Q: What surface does this antibody Fv cover on its target, an AsnC/Lrp ligand binding domain-containing transcription regulator?
Target sequence: MVVKAYVLVQAQLGMARSVAKAVTKIKGVKMVHAVTGVYDVIAYLELSDMTSLSELVIKKIQSAKGVERTHTAIVV
Starting Fv: VH: EVQLVESGGGLVQPGGSLRLSCAASGFSVRDYVIHWVRQAPGKGLEWVASIKPQLEATYYADSVKGRFTISADTSKNTAYLQMNSLRAEDTAVYYCAREEGDKDFAYWGQGTLVTVSS VL: DIQMTQSPSSLSASVGDRVTITCRASQSIDYDLAWYQQKPGKAPKLLIYSATKLQSGVPSRFSGSRSGTDFTLTISSLQPEDFATYYCQQDYDPLYTFGQGTKVEIK

Folding the sequences together gives this model.
């Protein structure tokens, strides 16, 4: 059973590419793109459960250098 | 259903080259992280390399960086480990493994033996 | 990189015994640790992921726990099929490292 989610990242000025590169290293991350618009990076994730998803967002993505805030959209 | 089959191991002299294959079935190598993990005779497990094909991202252990190259060919549904400048300490059984979410080594192949000796 | 130190290197036990194997990380790795079982001539098999979560199909006699940087694999009642070598592995850092292994032998 796999939980699928998108994490939308706002990054510090000039750091979208470095944030995207850092996020590619995280387990469960399937795709990452630096993007234009309100958000700077979009990541697609697959994880074992909702607890794993919350921990990954808090411990790995939100803590990455240059990340200011995140929004997580769970795939239904 | 998910299966990984390594091949390409053998005997090679120091300084030589060898390419290992990891043939996948039951999934597309494009969609998953594939790893190589090795085990020297009588020793423990050592991670070697990883590829995330959709991200075009590769990672290597310091012990093999600059000498080994991991790649994937989606049309053949196969991952590869090109090993150059081989050394005696590269002698090991080489396993390929696939991730499943937050499980980095959820599926394993049977391994292929590489022997580097003069 | 992150060093994983397993203890003991080997142990002997009888069927039915409670077996405990410890793995210590050289730095904080949160719950990012997995346990594997390997029998001679076979590939490793995932037992525990995220330090405490049991992999599908693994008997409930296997459990994992964490206290700070110390991680424990417990087999509550050792069975004949549990004689194997056990490895911990950190996945906190994508440069993965394994413990050196613990061989469990029948007494």
């Amino acid at each position: 059973m796999v939980v699928k989610a998108y994490v939308l990242v706002q990054a510090q000025l000039g750091m979208a590419r470095s944030v995207a590169k850092a996020v590619t290293k995280i387990k469960g991350v399937k795709m990452v793109h630096a993007v234009t618009g309100v958000y700077d990076v979009i990541a697609y994730l697959e994880l074992s459960d909702m607890t794993s998803l919350s921990e990954l967002v808090i411990k790995k993505i939100q803590s990455a250098k240059g990340v200011e805030r995140t929004h997580t959209a769970i795939v239904v | 259903e998910v299966q990984l089959v390594e091949s390409g191991g053998g005997l090679v002299q120091p300084g030589g080259s060898l390419r290992l294959s990891c043939a996948a079935s039951g999934f597309s190598v494009r969609d998953y992280v594939i790893h190589w993990v090795r085990q020297a005779p009588g020793k423990g497990l050592e991670w070697v390399a990883s590829i995330k094909p959709q991200l075009e991202a590769t990672y290597y252990a310091d012990s093999v960086k600059g000498r080994f190259t991991i790649s994937a060919d989606t049309s053949k549904n196969t991952a590869y480990l090109q090993m150059n400048s081989l050394r005696a300490e590269d002698t090991a059984v080489y396993y390929c493994a696939r991730e499943e979410g937050d499980k980095d080594f959820a599926y394993w192949g049977q391994g292929t033996l590489v022997t580097v000796s003069s | 990189d992150i060093q994983m130190t397993q203890s003991p290197s080997s142990l002997s036990a009888s069927v039915g015994d409670r077996v405990t194997i410890t793995c210590r990380a050289s730095q904080s790795i949160d719950y990012d640790l997995a346990w594997y079982q390997q029998k001679p001539g076979k590939a490793p098999k995932l037992l525990i992921y995220s330090a405490t979560k049991l992999q599908s199909g693994v008997p409930s006699r296997f459990s994992g726990s964490r206290s700070g940087t110390d991680f424990t694999l417990t087999i509550s009642s050792l069975q004949p099929e549990d004689f194997a070598t056990y490895y911990c592995q950190q996945d906190y850092d994508p440069l993965y490292t394994f413990g050196q292994g613990t061989k469990v032998e029948i007494k």

A: It covers a lysine-rich patch: the helix, loop and strand from target T24 to V32, and the neighboring stretch from E46 to K60. HC and LC mark the antibody's heavy and light chains, each numbered sequentially. All structures here are computer models, and the outcomes are predictions drawn from them, not measurements.

Q: Briefly, what do HC Q54→N, HC G101→Y and LC D32→N together do to binding?

A: They improve predicted binding, and this candidate becomes the parent sequence. HC Y101 rests against target V2, E46 and L47, which glycine hardly reached. LC N32 trades salt bridges to target K27 and K60 for a hydrogen bond to K27, while HC 54 stays peripheral. The added aromatic surface may help, but no change is tested alone.

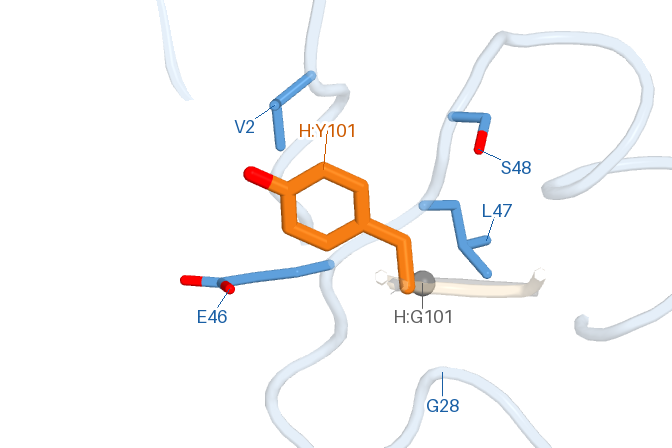
HC G101→Y near target V2, E46 and L47, with the old side chain gray, the new one orange and target residues blue. In every panel, a dashed line is a polar contact in that particular model; the text follows the consensus of the predictions, so the two can differ.

Q: I'm worried LC N32→G might wreck binding. Should I be?

A: Yes, binding is predicted to worsen. Glycine has no side chain to hydrogen-bond with target K27, and that lost contact probably matters, even though HC D102 gains a backbone bond to the same lysine.

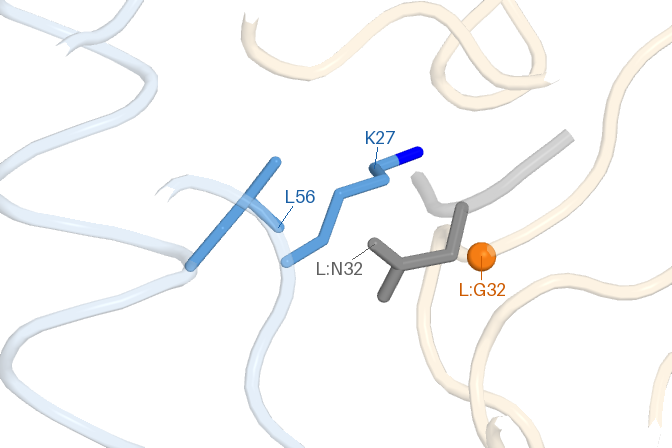
LC N32→G with target K27 and L56.

Q: Would you expect HC D102→S, LC K53→T and LC Y92→M to loosen the binder's hold?

A: Yes, the predicted hold loosens greatly, and no reliable pose emerges. In the parent sequence, HC D102 hydrogen-bonds to target S48 and S52, LC K53 pairs with target D49, and LC Y92 lies against target K60. Any of these could be responsible.

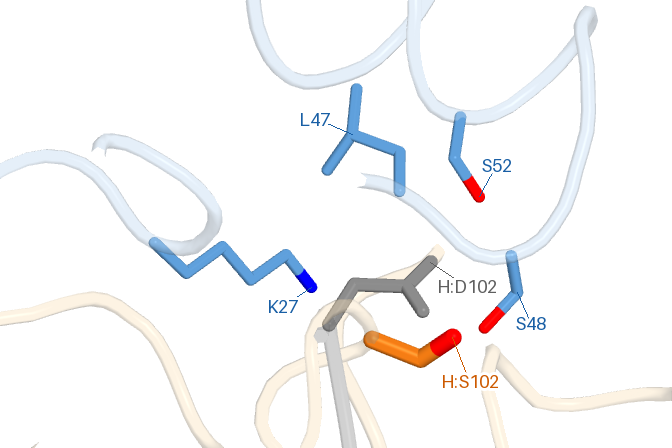
HC D102→S laid onto the earlier pose, with target K27, L47, S48 and S52.

Q: Briefly, LC Y92→D and binding?

A: It improves in the model, and the change is carried forward. The backbone hydrogen bond to target K60 remains, while a salt bridge replaces the ring's packing. That lysine seems to prefer an opposite charge.

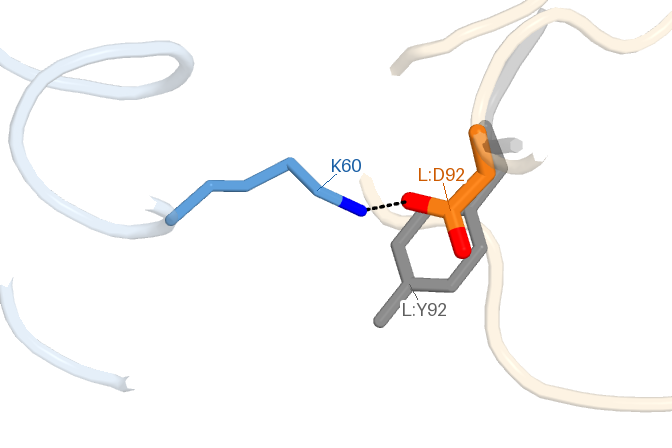
LC Y92→D with target K60.

Q: Should I worry that LC D30→N might wreck binding?

A: No, predicted binding is about the same, so the parent sequence stays. Asparagine gives up the salt bridge to target K59, but hydrogen-bonds to the backbone of target E55 and still touches L56. The charge here looks dispensable.

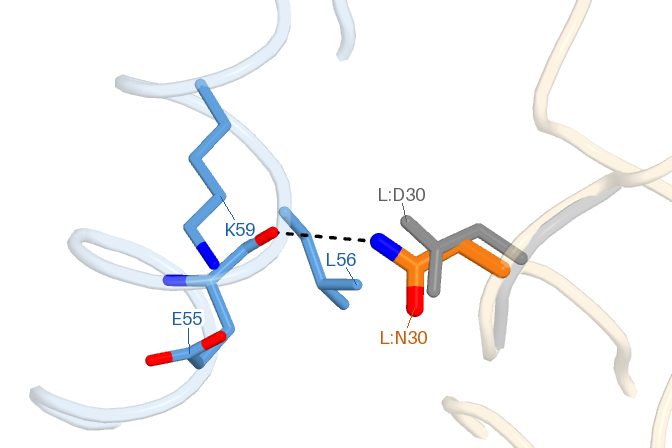
LC D30→N with target E55, L56 and K59.

Q: Would you expect HC Y59→Q, HC Y101→L and LC D92→T to loosen the hold?

A: Yes, it loosens in the prediction. HC Q59 still lies against target K25, and HC L101 keeps the tyrosine's partners while adding target S48. LC T92, however, loses both bonds to target K60. That is a plausible cause, though the other changes may contribute.

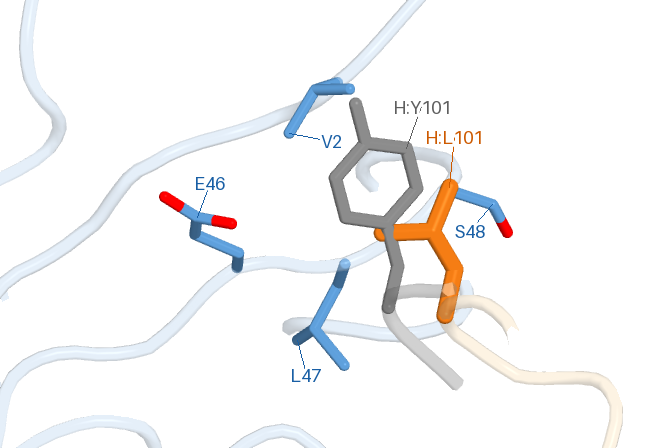
HC Y101→L with target V2, E46, L47 and S48.

Q: In brief, what does LC D91→N do to binding?

A: It severely impairs predicted binding, leaving no trustworthy pose. Aspartate forms a salt bridge with target K27. Asparagine is nearly the same size but neutral, which suggests that the charge is what counts.

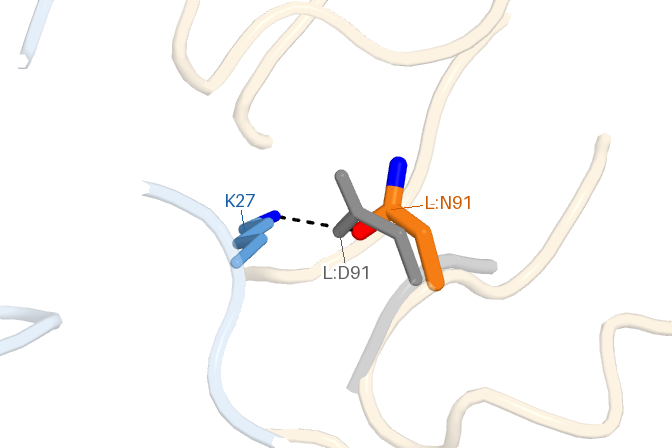
LC D91→N with target K27.

Q: I'm worried about LC N32→S, LC Y49→S and LC S50→N. Should I be?

A: Yes, binding is predicted to be far worse, and the complex cannot be placed with confidence. The changes disturb the LC N32 bond to target K27, remove a framework ring from target S48, and enlarge a residue that only grazes the target. Their effects cannot be separated.

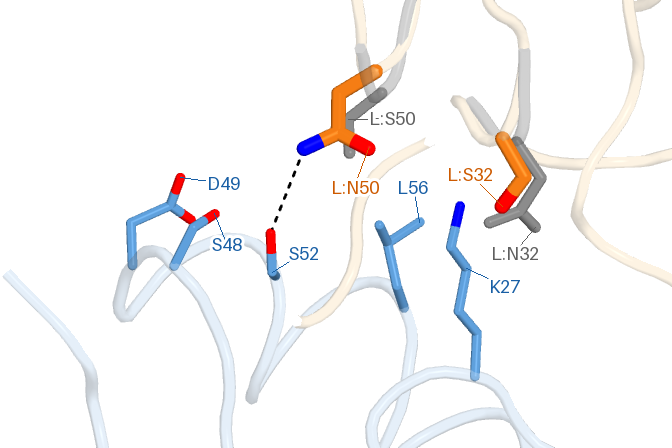
LC S50→N and LC N32→S with target K27, S48, D49, S52 and L56.

Q: Would LC N32→V with LC Y49→F loosen the hold?

A: Yes, the modeled hold is much looser. LC F49 still meets target S48, but valine cannot hydrogen-bond to target K27 and only brushes L56 and K60. HC E99 also switches its salt bridge from target K30 to K27. Valine is the likelier cause, though that is unproven.

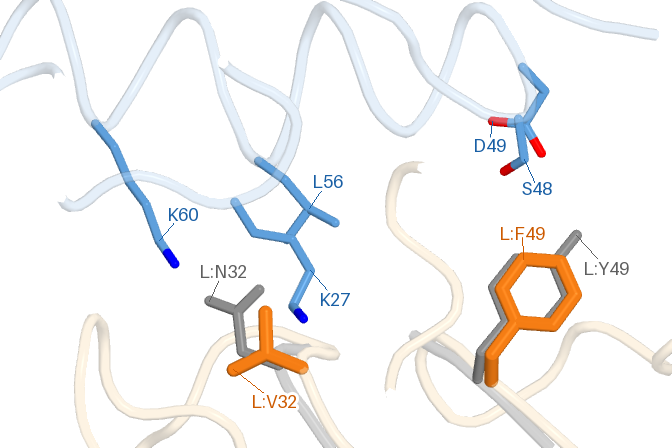
LC N32→V and LC Y49→F with target K27, S48, L56 and K60.

Q: Briefly, HC L55→F plus LC K53→R and binding?

A: They badly impair it in the prediction, and no dependable pose results. HC L55 sits against target T24 and M31, while LC K53 pairs with target D49 and hydrogen-bonds to T51 and S52. Both replacements keep the general chemistry but add bulk, so either might fit poorly.

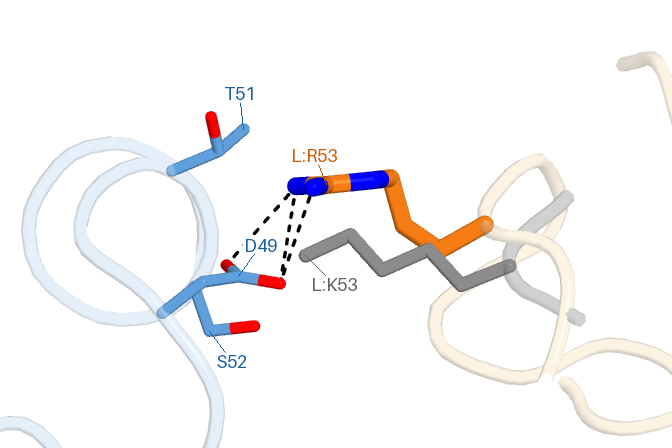
LC K53→R with target D49, T51 and S52.

Q: Might HC N54→D and HC Y59→L wreck binding?

A: Yes, predicted binding falls sharply, with no credible pose. HC N54 only skims target K30 and M31, and HC Y59 lies against target K25. Losing the ring may hurt, but these sparse contacts don't explain so large a drop.

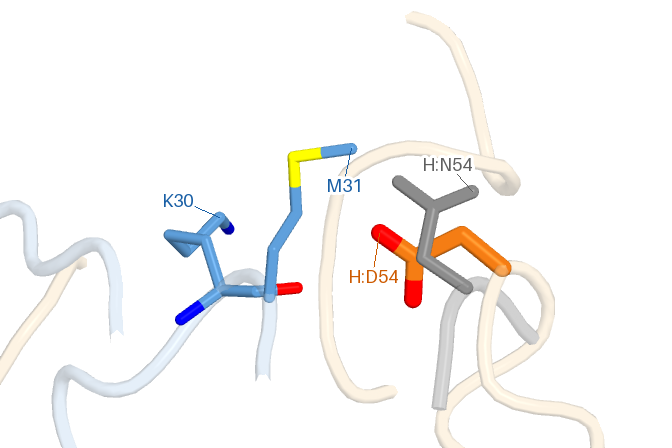
HC N54→D with target K30 and M31.

Q: Would you expect HC L55→F alone to loosen the hold?

A: Yes, the computed hold loosens greatly. Leucine nestles against target T24 and M31, whereas phenylalanine makes no lasting contact, perhaps because the rigid ring doesn't fit. This change could account for the earlier pair's result, so LC K53→R remains unjudged.

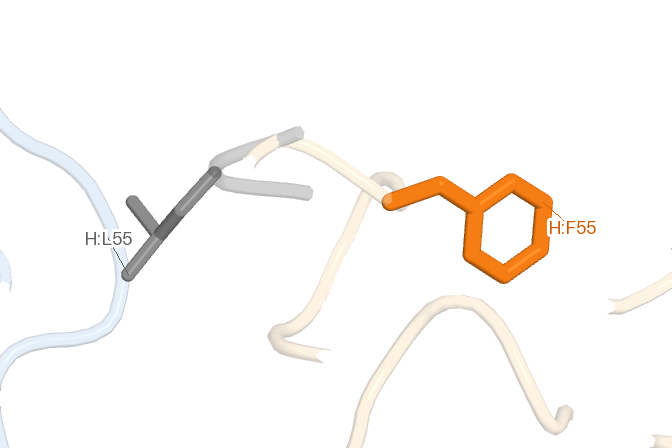
HC L55→F, with the old binder laid onto the new pose and no target residue close enough to draw.

Q: Briefly, how do HC K52→N, HC D102→E and LC D30→R affect binding?

A: They strongly impair predicted binding, and the pose is uncertain. HC K52 normally reaches the backbone of target T24, and asparagine is shorter. Glutamate may overshoot the HC D102 bonds to target S48 and S52, while arginine puts a positive charge near target K59. Each could contribute.

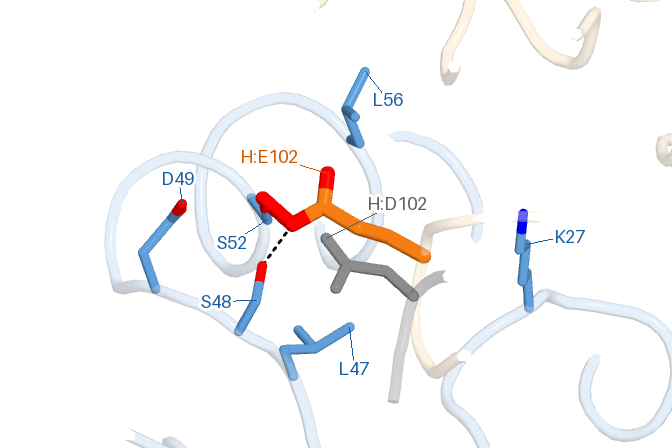
HC D102→E with target K27, L47, S48 and S52.

Q: I'm worried HC Y32→E and HC F105→L might wreck binding. Should I be?

A: No, they are predicted to enhance it, and both join the parent sequence. Tyrosine scarcely touches target K30, whereas HC E32 forms a salt bridge with it, taking over from HC E99. HC 105 has no stable target contact either way. Around target K27, HC D104 gains a salt bridge and LC N32 loses its bond, so the benefit could be direct or indirect.

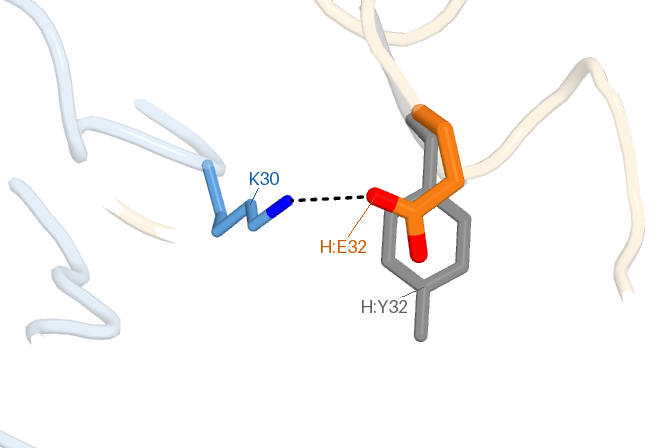
HC Y32→E with target K30.

Q: Would you expect HC D104→G to loosen the hold?

A: No, the predicted hold tightens, and the change is kept. The salt bridge from HC 104 to target K27 disappears, but LC N32 regains its hydrogen bond and also packs against that lysine. Glycine may let the loop relax, or free K27 for better-placed partners.

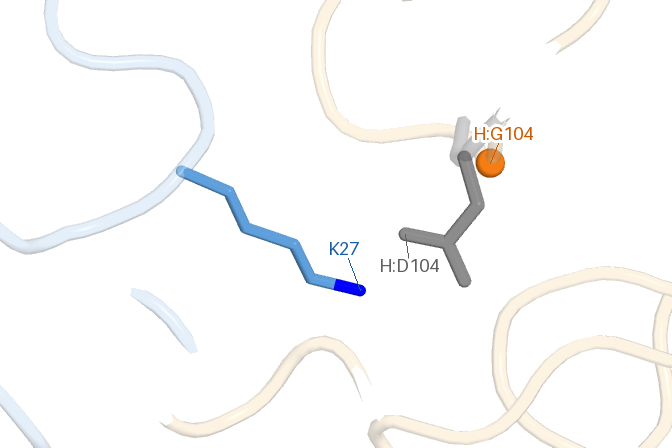
HC D104→G with target K27.

Q: Briefly, LC D30→Y with LC N32→W and binding?

A: There is no clear predicted effect, and neither is kept. LC Y30 still touches target L56 but loses the K59 salt bridge. LC W32 loses the hydrogen bond to target K27, yet spreads across K27, L56, V57 and K60. Broader packing may offset the lost polar contacts.

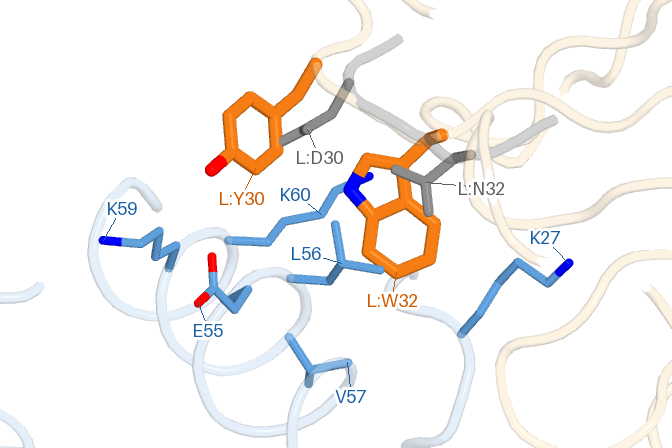
LC N32→W and LC D30→Y with target K27, L56, V57, K59 and K60.

Q: Should I worry about LC D91→P?

A: Yes, binding is predicted to worsen greatly. Proline loses the salt bridge and hardly reaches target K27, and LC N32 and the HC D102 backbone lose their bonds to it too. As with asparagine, the missing charge is the likely cause, and proline may also distort the loop.

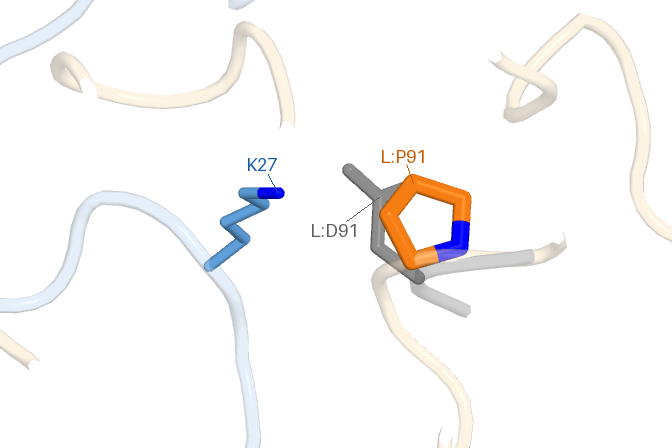
LC D91→P with target K27.

Q: Which design comes out best overall?

A: The candidate that adds HC D104→G, which is predicted to bind far better than the start, with a confidently modeled interface. It also carries HC Y32→E, Q54→N, G101→Y and F105→L, plus LC D32→N and Y92→D.
Final Fv: VH: EVQLVESGGGLVQPGGSLRLSCAASGFSVRDEVIHWVRQAPGKGLEWVASIKPNLEATYYADSVKGRFTISADTSKNTAYLQMNSLRAEDTAVYYCAREEYDKGLAYWGQGTLVTVSS VL: DIQMTQSPSSLSASVGDRVTITCRASQSIDYNLAWYQQKPGKAPKLLIYSATKLQSGVPSRFSGSRSGTDFTLTISSLQPEDFATYYCQQDDDPLYTFGQGTKVEIK

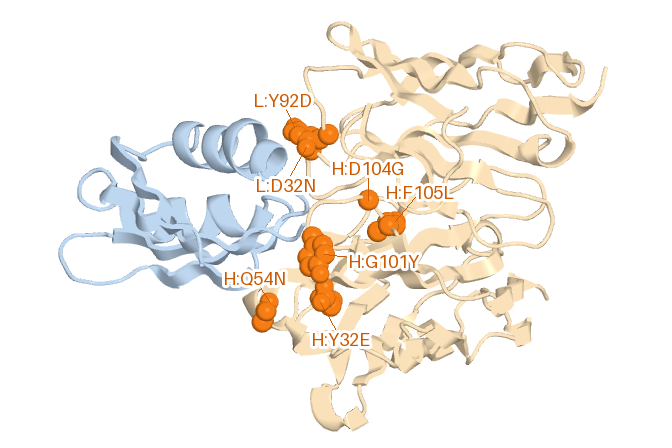
The whole final complex, target pale blue and binder pale orange, with side chains that differ from the start as orange spheres.

Q: What does this target want from a binder?

A: The predictions favor well-placed acids facing its lysines: LC D91 at target K27, LC D92 at K60 and, less certainly, HC E32 at K30. Not every salt bridge helps, since the charge at LC 30 is optional and HC 104 does better as glycine. LC 32 seems to need a side chain that engages target K27, such as asparagine or possibly tryptophan.

For packing, the models favor leucine at HC 55 against target T24 and M31. The best design also has HC Y101 over target V2, E46 and L47, HC Y59 on K25, HC D102 bonded to S48 and S52, and LC K53 paired with D49, though these are changed only in combinations.

The predictions argue most clearly against removing the charge at LC 91, putting phenylalanine at HC 55, or stripping LC 32 down to glycine.